# Substitutions in an antibody Fv against a bacterial thioredoxin family protein

The target, a bacterial thioredoxin family protein or one domain of it: MNKNKLRIELLLASPPTGKCQKLLNMVESIKDEVDRDVKLDVYFAGSSNTKTPSEGYKKAVRSKRIRIPASFVNGEKFSEKKIPKKEDFINKISQY

The starting Fv, numbered sequentially along each chain: VH: QVQLVQSGAEVKKPGSSVKVSCKASGGTFRNLTISWVRQAPGQGLEWMGGISIYFDIANYAQKFQGRVTITADESSAYMELSSLRSEDTAVYYCATIYSLQGHPTLAYWGQGTLVTVSS VL: DIQMTQSPSTLSASVGDRVTITCRASQNINNNLAWYQQKPGKAPNLLIYKASKLQTGVPSRFSGSGSGTEFTLTISSLQPDDLATYYCQQSFDLFTFGQGTKVEVK

The two are predicted to dock like this:
Amino acid sequence: MNKNKLRIELLLASPPTGKCQKLLNMVESIKDEVDRDVKLDVYFAGSSNTKTPSEGYKKAVRSKRIRIPASFVNGEKFSEKKIPKKEDFINKISQY
Amino acid sequence: QVQLVQSGAEVKKPGSSVKVSCKASGGTFRNLTISWVRQAPGQGLEWMGGISIYFDIANYAQKFQGRVTITADESSAYMELSSLRSEDTAVYYCATIYSLQGHPTLAYWGQGTLVTVSS
Amino acid sequence: DIQMTQSPSTLSASVGDRVTITCRASQNINNNLAWYQQKPGKAPNLLIYKASKLQTGVPSRFSGSGSGTEFTLTISSLQPDDLATYYCQQSFDLFTFGQGTKVEVK
Repeated sequence: MNKNKLRIELLLASPPTGKCQKLLNMVESIKDEVDRDVKLDVYFAGSSNTKTPSEGYKKAVRSKRIRIPASFVNGEKFSEKKIPKKEDFINKISQY
Repeated sequence: QVQLVQSGAEVKKPGSSVKVSCKASGGTFRNLTISWVRQAPGQGLEWMGGISIYFDIANYAQKFQGRVTITADESSAYMELSSLRSEDTAVYYCATIYSLQGHPTLAYWGQGTLVTVSS
Repeated sequence: DIQMTQSPSTLSASVGDRVTITCRASQNINNNLAWYQQKPGKAPNLLIYKASKLQTGVPSRFSGSGSGTEFTLTISSLQPDDLATYYCQQSFDLFTFGQGTKVEVK
């Protein structure tokens, strides 16, 4: 596995809410700040997707218990409903 | 392609409720997000709300919060508007959301349902 | 909710004219703006998404510009088929339409 590569997946409402935009803006900011090759995949609930979601994303969505907006780091669910602090998101990223 | 067929026109009295249906075909219904948009005669478009069917999550425009309920069953979405007034006379459309390069748009529209509120 | 204000409300123009319609958002919506065309008795059709991207099948005389709070739809040379009502719609926080701009023959 390339340790410099990072995949972030977001599940947003359709149409998005203000919370969804806050999360998206935070992740875009993190992508610009970290010295990592970040692939950001954004999914809108109930919309077609041309990308192949991670196995962890598919498992979480299949349960229908996931709360939106949600974030995943390298296929591991990191947040749902509440928007994490930027510092906590960066700390999570450092674990990969 | 998704096709949306709505229930027929209705005449309602003030103070009553109306429930308009929207049946989808030509796609997998549970994967859709259905919005409701109305247009009073000679007026503009108003987004009322919508439902992500898979997640059973509805969102509403502030103007309609408390008066509108959007639901779905296995094949159809429904919009119910309560405490009707004459200014609720409008054509009510259902439409699907389609994401174009990460931007949600209202891609496929039903034929519209005229609801007339008169005494 | 984010408010969208279009101007003008009605516009009279001749075939061949350059037509400009503006849309103002009550807050920064980045490029989360779409333009729709609606003809009488029909559902709206998407023209522009992402503020400036032309939907497939839409004639190249249509263009969109702007970001943040100010947006413009331009028809470079008005055709008879373009006589319609035009709506902007934000998608930054839910959906909100502008009140519409009716384009009529002068």

Binding was never measured; all structures and effects described here came from prediction.

## The CDR3 loops

For heavy-chain S99G with light-chain L94P, the call was that predicted binding fell sharply. Heavy-chain S99 had only grazed target F44 and S47, while light-chain L94 had formed a backbone hydrogen bond with target P16. The mutant could not be placed reliably on the target. Proline lacks an amide hydrogen and glycine loosens a loop, so either substitution could have been responsible.

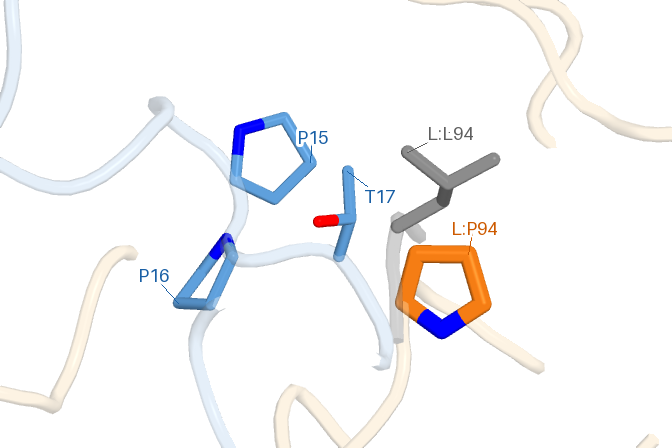
Light-chain L94P beside target P15, P16 and T17, with the old side chain in gray, the new one in orange and the target's residues in blue. Here and below, any dashes link polar atoms that lie close in one sampled model; only those that persist from model to model count as bonds in the text.

## CDR-H1 and CDR-H2

When heavy-chain N31D/F55Q was applied, modelled binding weakened greatly, and no dependable binding mode emerged. Heavy-chain N31 had merely brushed target G46 and S47, but F55 of the same chain had nestled against target L11, A45, V61, I66 and I68. Polar glutamine is a poor match for such a hydrophobic patch, making it the likelier cause, although it was not tested alone.

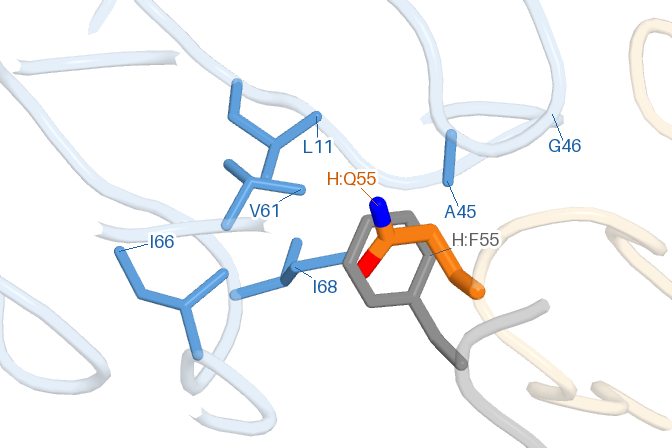
Heavy-chain F55Q among target L11, A45, G46, V61, I66 and I68.

The heavy-chain Y54F mutant was predicted to bind about as tightly as the parent sequence, which was retained. Removing the hydroxyl cost a hydrogen bond to the backbone of target V61, but the ring still lay against target V61 and K64 and now also met R62. Ring packing appeared to matter more than the bond.

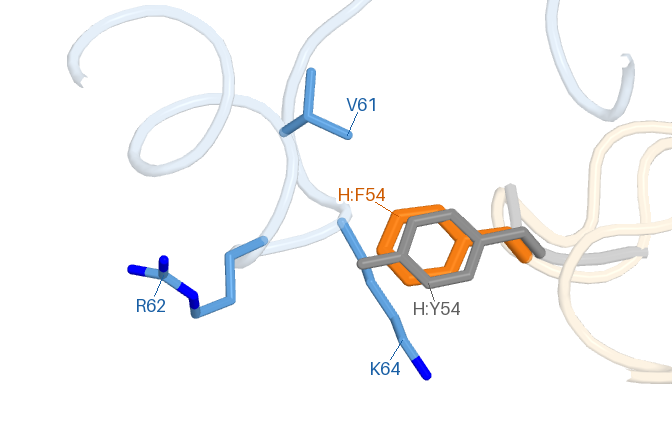
Heavy-chain Y54F with target V61, R62 and K64.

With heavy-chain L32A included, the binder was expected to track the parent sequence closely, and the substitution was not kept. Leucine and alanine both only skimmed target G46, so shortening the side chain evidently gave up little.

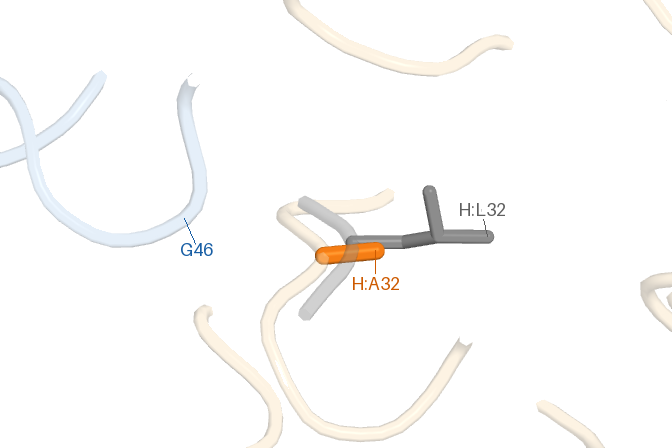
Heavy-chain L32A near target G46.

## CDR-L3 and the heavy-chain loops facing target A45 and G46

Prediction placed light-chain F92Y above the parent sequence, and it was carried forward. Phenylalanine had rested against target Q21 and formed a backbone hydrogen bond to it. Tyrosine kept the packing but exchanged that bond for one to target N25. Nearby, contact with target T17 passed from light-chain D93 to L94. A ring with a hydroxyl at its tip plausibly suited this polar helix surface.

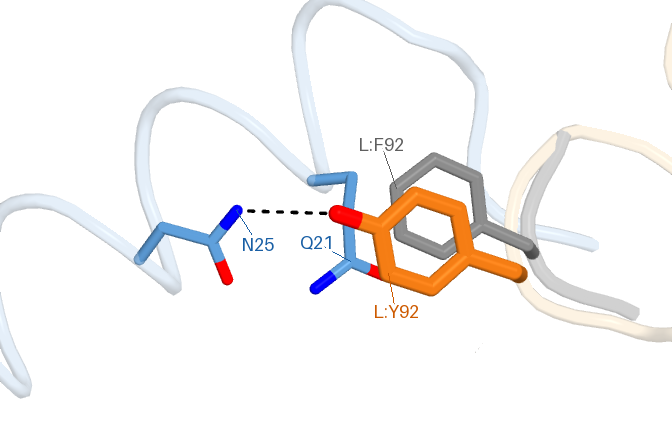
Light-chain F92Y beside target Q21 and N25.

With heavy-chain T33M/S52Y, the modelled association deteriorated severely, leaving no trustworthy arrangement of the complex. Heavy-chain T33 had fitted against target S14 and hydrogen-bonded to the backbone of target A45, while heavy-chain S52 had lightly touched target A45 and G46. Methionine cannot replace threonine's hydroxyl, and both new side chains are larger. A lost bond or crowding could explain the result, but the substitutions were not separated.

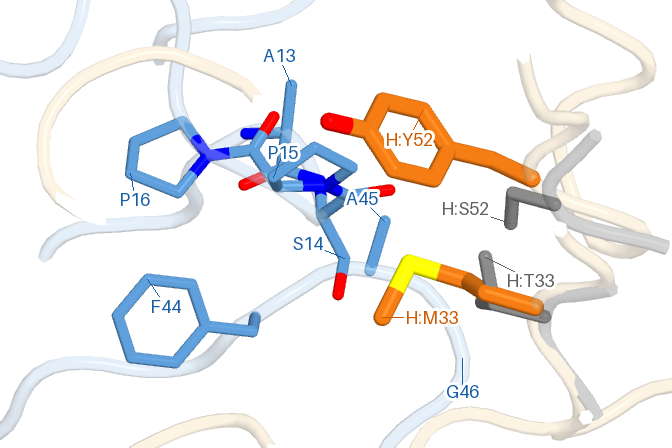
Heavy-chain T33M/S52Y, laid onto the earlier design's pose, with target A13, S14, P15, P16, F44, A45 and G46.

The call for heavy-chain S52L was that predicted binding stayed roughly flat, so serine remained. Leucine made firmer contact than serine, settling against target A13 and A45, but heavy-chain F55 lost its contact with target V61. The site apparently had room for a medium-sized hydrophobic side chain, with the gain perhaps offset by that loss.

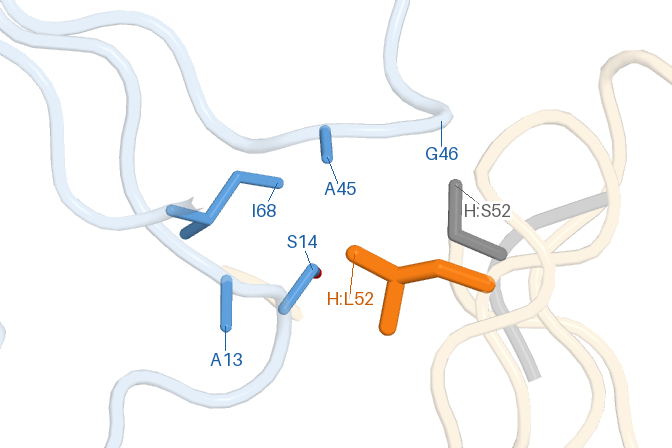
Heavy-chain S52L near target A13, S14, A45, G46 and I68.

When light-chain S91I/F95D was applied, computed binding dropped steeply, and the mutant found no convincing position on the target. Light-chain S91 had made only glancing contact with target P16, whereas light-chain F95 had lain against target P15. Aromatic rings pair well with proline, and aspartate would put a charge on that nonpolar surface. The bulkier isoleucine may also have contributed.

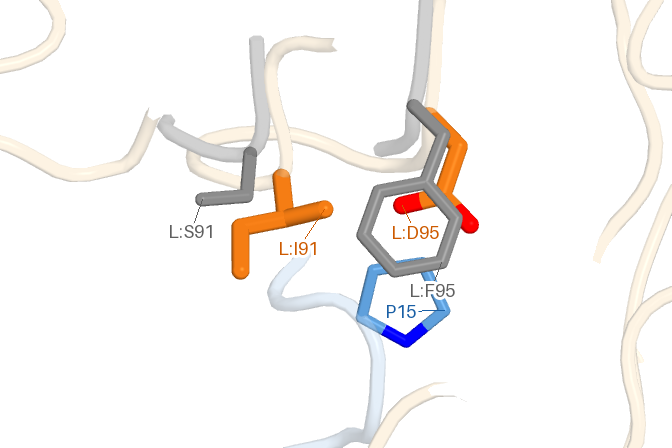
Light-chain S91I/F95D, laid onto the earlier design's pose, with target P15.

The heavy-chain S52E mutant was predicted to bind far less tightly than the parent sequence. Serine had sat loosely by target A45 and G46, and with glutamate the complex could no longer be modelled with assurance. Since leucine had been tolerated, size alone was an unlikely explanation. More probably, a carboxylate was costly to bury beside these small, uncharged residues.

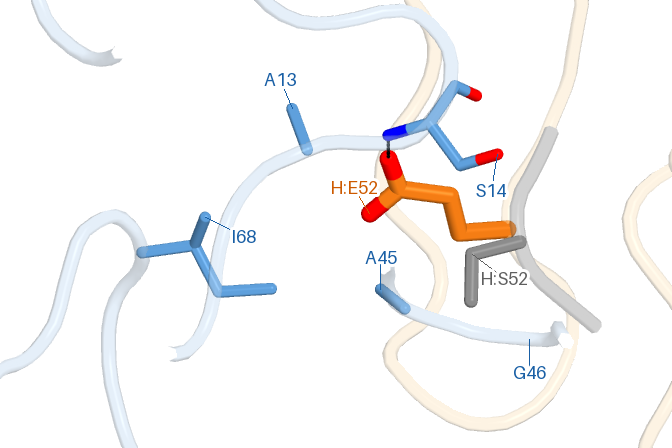
Heavy-chain S52E near target A13, S14, A45, G46 and I68.

Carrying heavy-chain L32T, the binder was expected to perform much like the parent sequence, which again stood. Threonine only grazed target G46, as leucine and alanine had. Neither size nor polarity seemed to count for much across these residues.

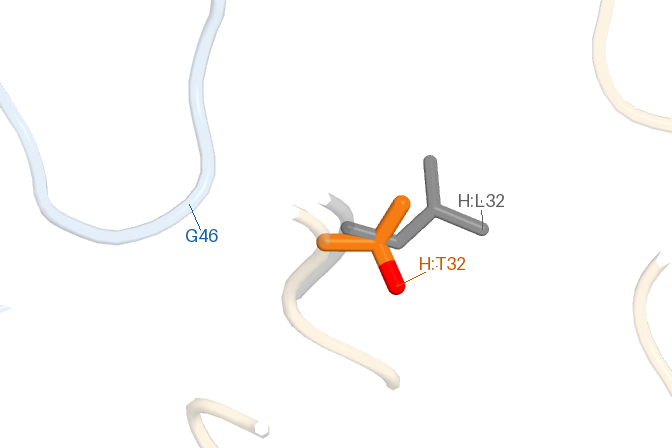
Heavy-chain L32T near target G46.

## CDR-H3 and CDR-L1

Prediction ranked heavy-chain P104V above the parent sequence, and it joined light-chain F92Y in the design. Proline had leaned on target F44; valine kept that contact and also reached target P15. Light-chain Y92 regained the backbone hydrogen bond to target Q21. The branched side chain probably covered this nonpolar surface more fully, and removing proline's constraint may have helped the loop settle.

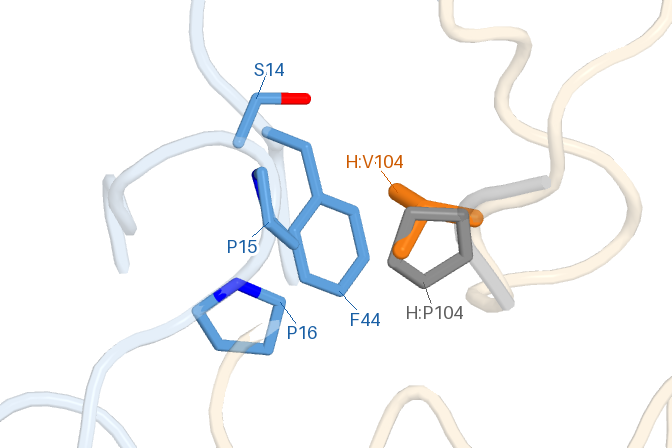
Heavy-chain P104V with target S14, P15, P16 and F44.

With heavy-chain I97V and light-chain N30Q, the modelled association improved, and both were adopted. Heavy-chain I97 had by then been touching target S14 and P15, and the smaller valine kept only S14. Light-chain N30 had had no lasting contact, but the longer glutamine hydrogen-bonded to target N25. Light-chain Y92 again lost its backbone bond to target Q21. The new bond offered an appealing explanation, though neither substitution could be credited alone.

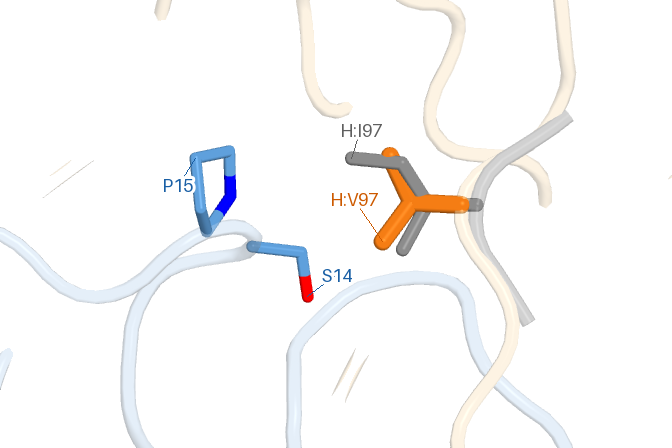
Heavy-chain I97V beside target S14 and P15.

## The surfaces around target K64 and Q21

For heavy-chain N31L/Y54F, the call was that predicted binding was essentially unchanged, and neither substitution was kept. Heavy-chain L31 brushed target G46 and S47 just as asparagine had, so its hydrophobic bulk found little to cover. Heavy-chain F54 stayed against target V61 and K64 without the hydrogen bond to the V61 backbone.

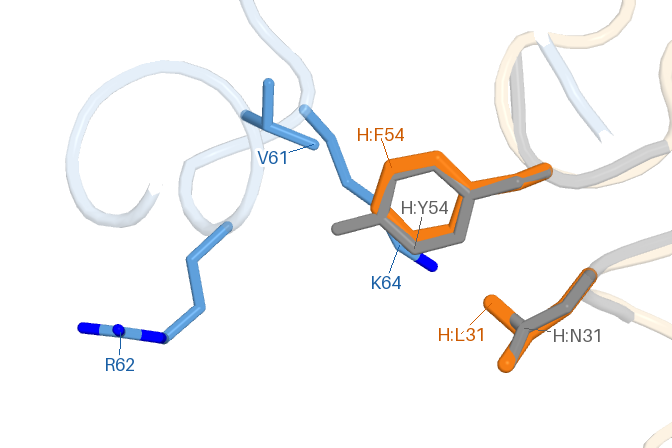
Heavy-chain Y54F/N31L, with target V61, R62 and K64.

When heavy-chain Y54F was applied alone to this same parent sequence, modelled binding again held about steady, and tyrosine stayed. The ring still met target V61 and K64, while the hydrogen bond disappeared. This supported the inference that the hydroxyl was dispensable, and suggested that heavy-chain N31L had also had little effect.

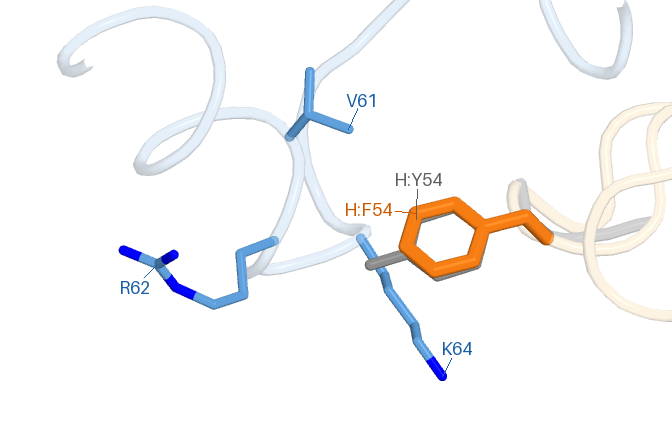
Heavy-chain Y54F with target V61, R62 and K64.

The light-chain Y92L mutant was predicted to bind less tightly than the parent sequence and was set aside. Leucine still touched target Q21 but could not reproduce tyrosine's hydrogen bond to target N25. Light-chain Q30 also lost its bond to that residue, and light-chain L94 lost contact with target T17. Tyrosine had now outperformed both phenylalanine and leucine, suggesting that its hydroxyl mattered and that it helped position its neighbors.

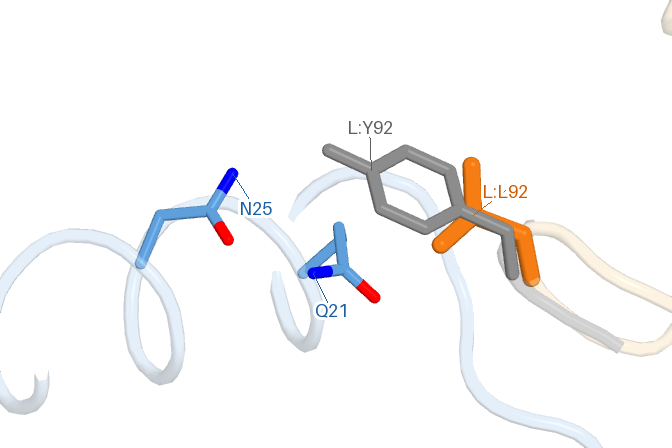
Light-chain Y92L beside target Q21 and N25.

## What the predictions favor

The best design combined heavy-chain I97V/P104V with light-chain N30Q/F92Y. It was predicted to bind far better than the starting Fv, with a confidently modelled interface.

Its sequence: VH: QVQLVQSGAEVKKPGSSVKVSCKASGGTFRNLTISWVRQAPGQGLEWMGGISIYFDIANYAQKFQGRVTITADESSAYMELSSLRSEDTAVYYCATVYSLQGHVTLAYWGQGTLVTVSS VL: DIQMTQSPSTLSASVGDRVTITCRASQNIQNNLAWYQQKPGKAPNLLIYKASKLQTGVPSRFSGSGSGTEFTLTISSLQPDDLATYYCQQSYDLFTFGQGTKVEVK

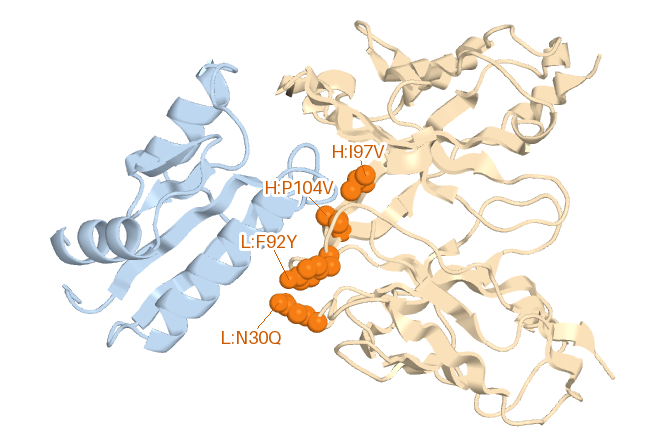
The whole final complex, with the target in pale blue, the binder in pale orange and the side chains that differ from the start as orange spheres.

The predictions favored nonpolar cover for two target surfaces. Heavy-chain F55 occupied the patch formed by target L11, A45, V61, I66 and I68, assisted by heavy-chain I57. Target P15 was surrounded by heavy-chain W47 and V104 and light-chain L94 and F95, with heavy-chain V104 also reaching target F44.

At target Q21 and N25, the models preferred side chains long enough to hydrogen-bond: tyrosine at light-chain 92 and, less certainly, glutamine at light-chain 30. The best design also kept hydrogen bonds to the target backbone, from heavy-chain T33 to A45, light-chain L94 to P16 and light-chain D93 to G18. Either tyrosine or phenylalanine served at heavy-chain 54, and heavy-chain 31 and 32 tolerated the uncharged replacements tried.

The clearest thing to avoid was a negative charge at heavy-chain 52, followed by loss of tyrosine at light-chain 92. Polar or charged replacements for heavy-chain F55 and light-chain F95, proline at light-chain 94, and added bulk at both heavy-chain 33 and 52 were also disfavored, though that evidence came only from paired substitutions.